# Fitting a helical minibinder to a Kordiimonas His-Xaa-Ser system protein

A phenylalanine sat at the heart of this site, on a helical surface bordered by leucines and arginines. The target was a TIGR03982 family His-Xaa-Ser system protein from Kordiimonas, possibly a single domain of it, and the binder had 85 residues.

Target sequence: MHFVSAHPKSAAAAFLALGIALGVGLQPAYRILLSGVTQDTYSKLMYDCDHSMRTHLVAKLAFAENASDQKLENLRAAEVGLLSCQDYDLYQKRLMQFGLNAEDLSRMRLVAFEERGQDLLDVVKEHEFRY

Starting binder: SEKEELIEEARELAEKVIEKAEERDDPEFGEKMRKTMEKIKEKLPDLSKDMLIDLVIAHKFIIKMIEAGAEELALKLAKFILKLM

Backbone model:
């Protein structure tokens, strides 16, 4: 018990260094797992927001081309539909609170977009060769 | 017409993507994004209304990715869109 000053300080430094190394090494794995587990929910919320944005854009252009009471009602309904984008924004904030960063969310957005594009290509191929 | 308005909106968003990309401190990223967006702009008149609508929405996401500093991912998305065209 006679290595008091050197051993306690060395042990504390070693424990701190180990804690830092584990934190650095485990954080990327945690973010990957969290992204993977939440990807489906993220993609669904993104799709719902995208659908609302598409509907709103169509309604806005239709009203601008030929204004009518019906087209105004459609535009107002589509504006209410944009509330689905608040759910998407809230979910992204929650994921950041759980430790995902902006790059992780951008990767999840790219994955969701690629899944949508691949699904469309598969449907076109089925219709071309279904007979 | 609706299609002409969609083409102009998509063109404006493509120009904004280029502007945001060139504001970054990565000349290679800015150059690659410009090349990709110029190719997309060339194909806009040939797209259906449905594809133009999807493109407008996708460009808004690309801008958000650039602003978040996810430059490589933004370029991957832009190239994927061009591949679908």
């Amino acid at each position: 018990m006679h290595f008091v000053s050197a051993h306690p300080k060395s042990a504390a430094a070693a424990f701190l260094a180990l804690g830092i190394a584990l934190g650095v090494g485990l954080q990327p794995a945690y973010r990957i797992l969290l992204s993977g587990v939440t990807q489906d929910t993220y993609s669904k919320l993104m799709y719902d927001c995208d659908h609302s944005m598409r509907t709103h854009l169509v309604a806005k252009l239709a009203f601008a081309e030929n204004a009518s009471d019906q087209k105004l009602e459609n535009l107002r309904a589509a504006e209410v539909g944009l509330l689905s984008c608040q759910d998407y924004d809230l979910y992204q904030k929650r994921l950041m609170q759980f430790g995902l960063n902006a790059e992780d969310l951008s990767r999840m957005r790219l994955v969701a977009f690629e899944e949508r594009g691949q699904d469309l290509l598969d449907v076109v191929k089925e219709h071309e060769f279904r007979y | 017409s609706e299609k002409e308005e969609l083409i102009e909106e998509a063109r404006e968003l493509a120009e904004k993507v280029i502007e945001k990309a060139e504001e970054r401190d990565d000349p290679e990223f800015g150059e690659k994004m410009r090349k990709t967006m110029e190719k997309i702009k060339e194909k806009l008149p040939d797209l259906s209304k449905d594809m133009l609508i999807d493109l407008v929405i996708a460009h808004k996401f690309i801008i958000k990715m650039i602003e978040a500093g996810a430059e490589e991912l933004a370029l991957k998305l832009a190239k994927f869109i061009l591949k679908l065209m």

Nothing was measured: the structures were predicted, and each mutation's effect was inferred from the computed interface. Every step was built on and compared with the template, the best design up to that point. Mutations always refer to the binder.

## Helix 3 and the helix 1 edge

Step 1. Carrying Asp54→Thr, the binder was predicted to interact more weakly than the template. Asp54, on helix 3, had formed salt bridges with target Arg54 and Arg116, and the variant had no reliable pose. A short, branched threonine probably offered little in exchange for that charge pairing.

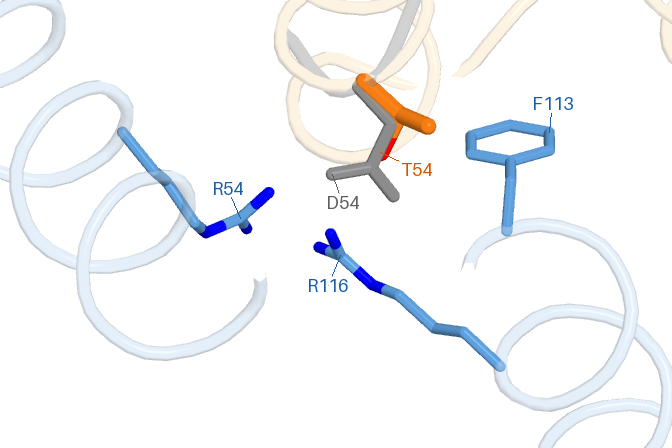
Asp54→Thr overlaid on the earlier pose near target Arg54, Phe113 and Arg116, with the old side chain gray, the new one orange and target residues blue. Throughout, dashed lines are the polar contacts of just the one model drawn; some don't hold up in repeat predictions, and the text doesn't count them.

Step 2. Glu5→Met, on helix 1, strengthened predicted binding and entered the template. Both side chains rested against target Leu61, but methionine was presumably a better partner for a leucine than a carboxylate had been.

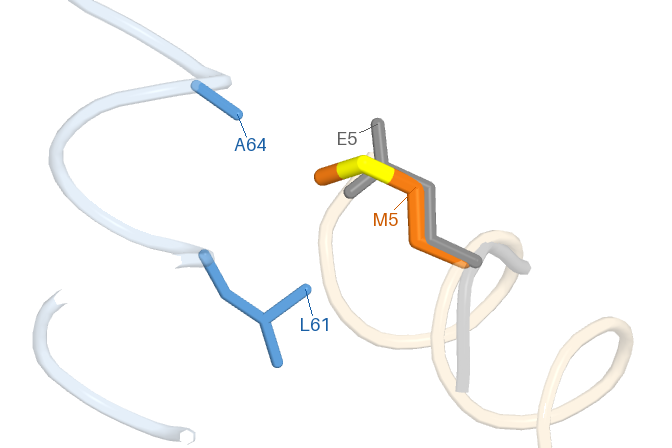
Glu5→Met beside target Leu61 and Ala64.

Step 3. When Glu2→Val and Met5→Trp were modeled together, the complex was destabilized. Both original residues had touched target Leu61, and Glu2 also lay against the like-charged target Glu65. Removing that repulsion looked sensible, yet no dependable pose emerged. Tryptophan may have been too bulky, though valine could equally have been responsible.

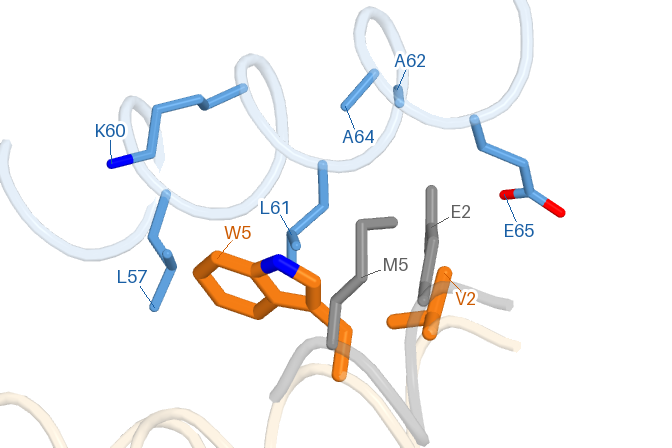
Glu2→Val and Met5→Trp near target Leu57, Leu61 and Glu65.

Step 4. Under Ile53→Leu, predicted binding was better, and the leucine was kept. This helix 3 position held on to target Arg54 and Leu57 and now reached Val58. Binder Asp50 also gained packing and a backbone hydrogen bond with target Arg54. Moving the branch point outward apparently let the helix settle more snugly.

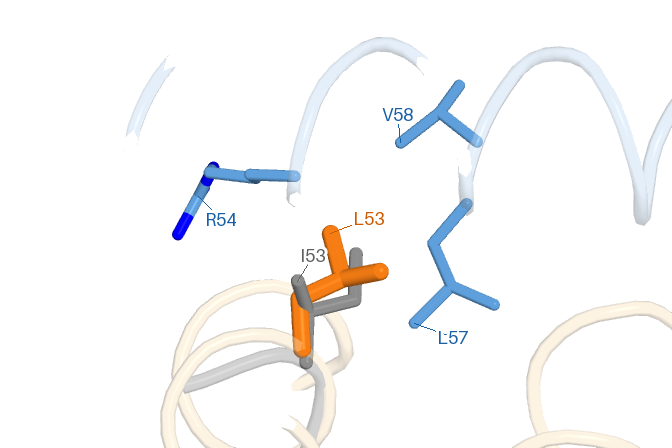
Ile53→Leu among target Arg54, Leu57 and Val58.

## Helix 4 and the Arg54 flank

Step 5. With Phe80→His, the modeled interaction was far weaker than the template's. Phe80, on helix 4, had covered target Phe113, Glu114 and Gly117, whereas the variant could not be placed with confidence. In this template, a smaller, more polar ring seemed unable to replace that packing.

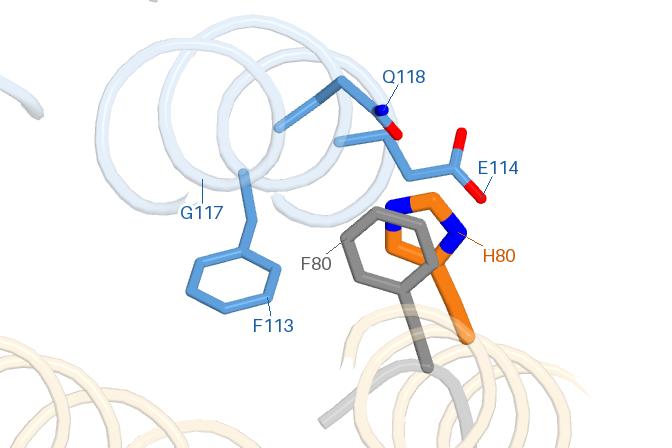
Phe80→His near target Phe113, Glu114 and Gly117.

Step 6. Asp50→Lys with Lys60→Arg, both on helix 3, greatly weakened predicted binding. Binder Asp50 had held a salt bridge and a backbone hydrogen bond with target Arg54, while Lys60 only grazed target Met53. The new pose was uncertain. Putting a positive charge beside an arginine was the likelier cause, but neither mutation was tested alone.

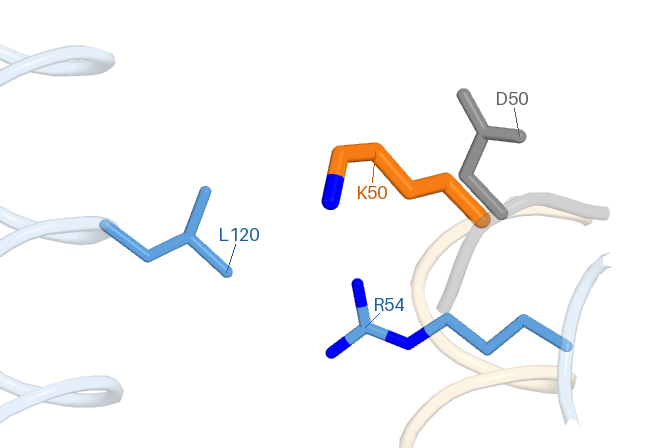
Asp50→Lys near target Arg54 and Leu120.

Step 7. Modeling Asp50→Glu with Phe61→Val gave a less stable complex. Glutamate kept the charge but hardly reached target Arg54, suggesting that length mattered too. Val61 retained the contact with target Arg109 and added Phe113, but binder Met5, Ile57 and Phe80 each lost some packing.

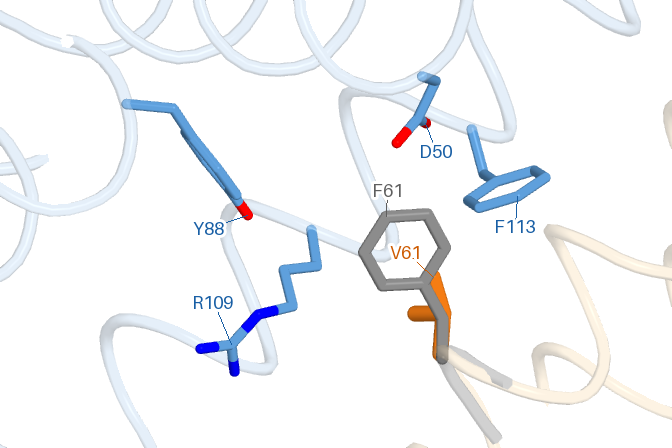
Phe61→Val near target Asp50, Arg109 and Phe113.

Step 8. Under Met5→Glu and Glu9→Asp, on helix 1, computed binding was much worse. Met5 had been lying against target Leu61 and Glu65, and glutamate kept only Leu61. Asp9 lost the faint contact Glu9 had made with target Leu57. Undoing step 2 probably contributed, though these small changes hardly explained so large a drop.

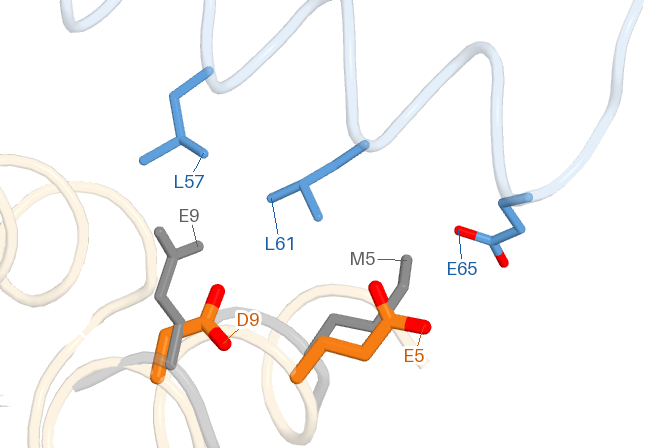
Met5→Glu and Glu9→Asp facing target Leu57, Leu61 and Glu65.

Step 9. Carrying Phe61→Met and Phe80→Thr, the binder had a weaker predicted interaction than the template. Met61 touched target Met46 as well as Arg109, but Thr80 merely brushed target Phe113 and Glu114 and missed Gly117. Binder Asp50 also lost its packing and backbone hydrogen bond with target Arg54. Threonine was plausibly too small to cover the patch.

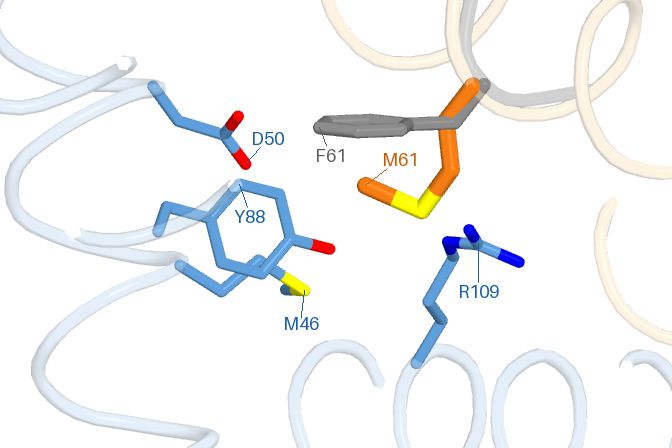
Phe61→Met near target Met46, Tyr88 and Arg109.

## The packed faces of helices 3 and 4

Step 10. Ile57→Asn, midway along helix 3, sharply weakened predicted binding. Isoleucine had leaned on target Met53 and Arg54, and the variant found no convincing pose. With its neighbors unchanged, the amide apparently could not compensate for the lost nonpolar contact.

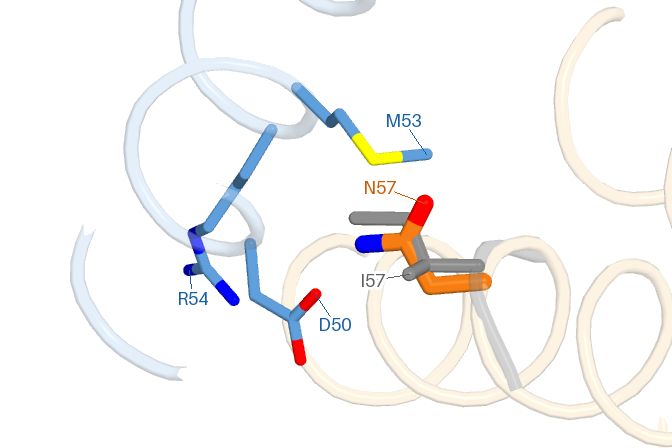
Ile57→Asn overlaid on the earlier pose near target Asp50, Met53 and Arg54.

Step 11. When Leu53→Asp and Phe80→His were modeled, the complex was strongly destabilized, leaving no trustworthy pose. Leu53 had nestled against target Arg54, Leu57 and Val58, a largely nonpolar spot for a carboxylate. However, His80 alone had already cost this template heavily, so the aspartate's share was unknown.

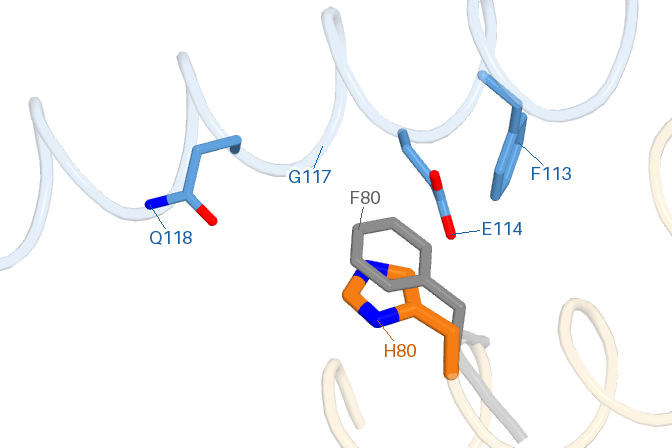
Phe80→His overlaid on the earlier pose near target Phe113, Glu114 and Gly117.

Step 12. Under Asp54→His and Ile57→Asn, predicted binding was far worse. The pair removed a salt bridge to target Arg54 and the packing on target Met53 and Arg54, and the pose became unreliable. Since Asn57 alone had a similar effect, this said little about histidine.

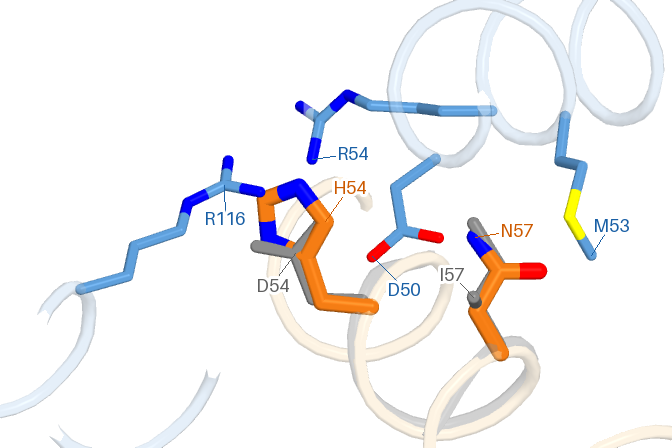
Asp54→His and Ile57→Asn overlaid on the earlier pose near target Asp50, Met53, Arg54 and Arg116.

Step 13. With Met65→Ser and Leu73→Phe, the computed interaction fell far below the template's. Met65, on helix 3, had contacted target Ser106 and Arg109, and Leu73, on helix 4, target Glu103, Ser106 and Arg107. The variant had no settled pose. Serine may have left a gap, or phenylalanine may have crowded this end of the site.

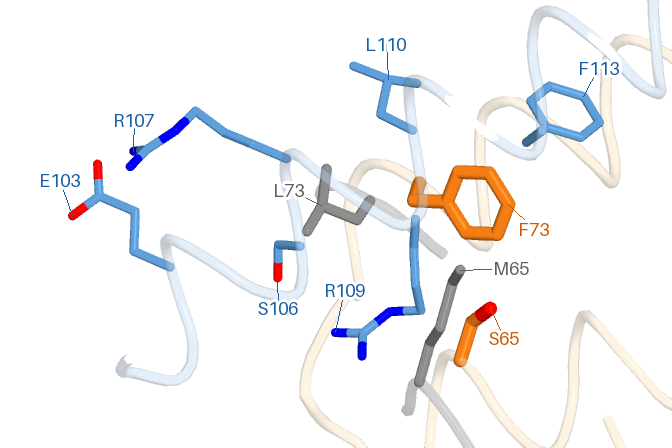
Met65→Ser and Leu73→Phe near target Ser106, Arg107 and Arg109.

Step 14. Leu77→Ile with Ile81→Pro, on helix 4, severely weakened predicted binding. Both original residues had pressed on target Phe113, and Leu77 on Leu110 too. No credible pose remained. Proline, which lacks the backbone NH a helix needs, was the natural suspect, although its effect was not isolated.

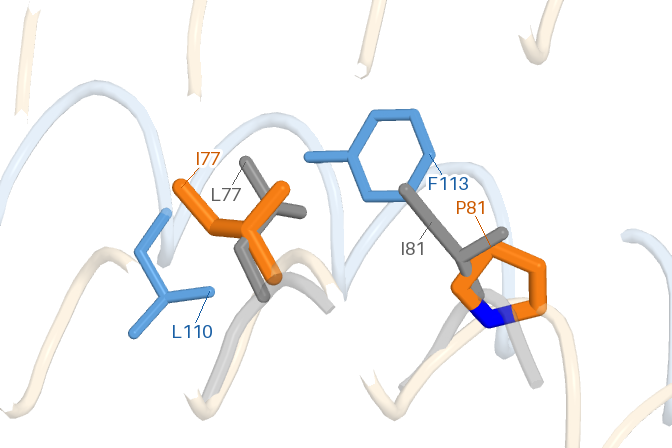
Leu77→Ile and Ile81→Pro overlaid on the earlier pose near target Leu110 and Phe113.

## Around target Asp50, Arg109 and Phe113

Step 15. When Ile57→Asn and Phe61→Glu were modeled, the complex was stabilized, and both joined the template. Asn57 exchanged packing on target Met53 and Arg54 for a hydrogen bond to the backbone of target Asp50. Where Phe61 had simply rested on target Arg109, Glu61 formed a salt bridge with it and also touched Phe113.

There were costs: binder Lys64 approached the like-charged Arg109, and binder Asp50, Met65 and Phe80 each lost a contact. Still, the asparagine that fared badly in step 10 was now accommodated, perhaps because the new salt bridge positioned the helix for it.

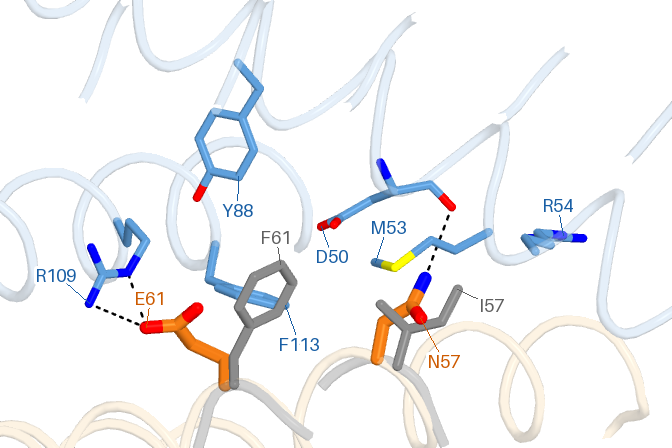
Ile57→Asn and Phe61→Glu near target Asp50, Arg109 and Phe113.

Step 16. Under Asp54→His and Phe80→His, predicted binding was better, and both were carried forward. The pose shifted. His54 gave up the salt bridge to target Arg54, hydrogen-bonded to the backbone of target Phe113, and packed against Phe113, Arg116, Gly117 and Leu120. His80 kept target Glu114 but lost Gly117.

Binder Glu9 now paired with target Arg54, Met51 reached target Leu120, and Asn57 met target Phe113, while Met5 and Leu6 left target Leu61 and Leu57. Both histidines had appeared in poorer variants, so their success probably depended on each other or on the polar residues from step 15.

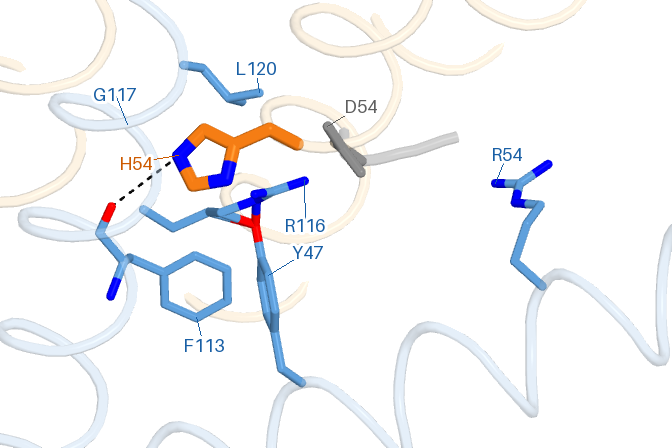
Asp54→His near target Phe113, Arg116, Gly117 and Leu120.

Step 17. Carrying His54→Ile, the binder was predicted to interact far more weakly than the template, with no well-defined pose. Isoleucine could supply neither the side-chain hydrogen bond to target Phe113 nor a flat ring against Gly117. Like threonine in step 1, it also branched close to the backbone, which may have suited this position poorly.

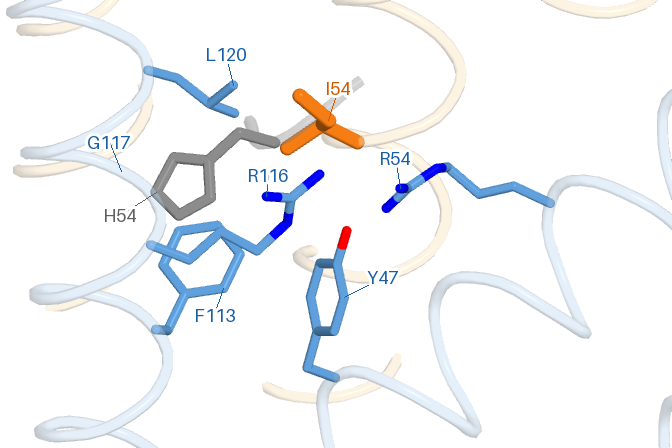
His54→Ile near target Phe113, Arg116, Gly117 and Leu120.

## What the target wanted

The best design came from step 16 and carried Glu5→Met, Ile53→Leu, Asp54→His, Ile57→Asn, Phe61→Glu and Phe80→His. Its predicted binding was far better than the starting binder's, with a confidently modeled interface.

Final binder: SEKEMLIEEARELAEKVIEKAEERDDPEFGEKMRKTMEKIKEKLPDLSKDMLLHLVNAHKEIIKMIEAGAEELALKLAKHILKLM

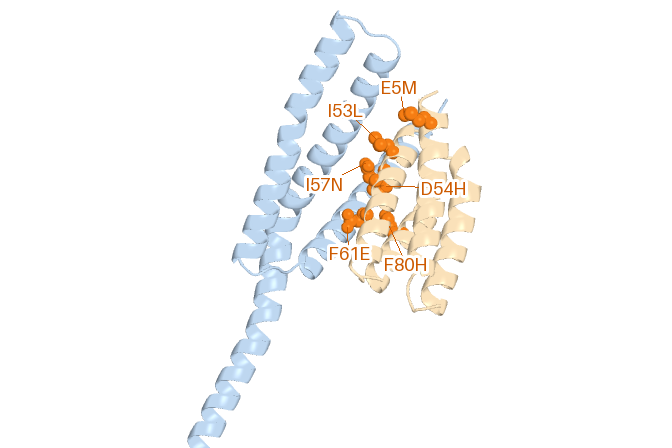
The final complex, with the target pale blue, the binder pale orange and side chains that differ from the start as orange spheres.

The predictions favored surrounding target Phe113 with both polar and nonpolar groups: a hydrogen-bonding ring at binder position 54, an amide at 57 paired with an acid at 61, a small Ala58 and a hydrophobic Leu77. Acidic binder residues answered the arginines, Glu61 at target Arg109 and Glu9 at target Arg54. Around them, binder Leu53 packed on target Arg54, Met65 and Leu73 covered the end near target Ser106 and Leu110, and Met51 and Leu84 covered the end near target Leu121. Met5 helped early but no longer touched the target in the final pose.

The models disfavored threonine or isoleucine at binder position 54. Less certainly, since these came in pairs, they argued against lysine facing target Arg54, proline within helix 4, and much smaller residues at 65 or 80. Above all, they favored Asn57 and His80 only in combination with other mutations, as each alone had sharply weakened predicted binding.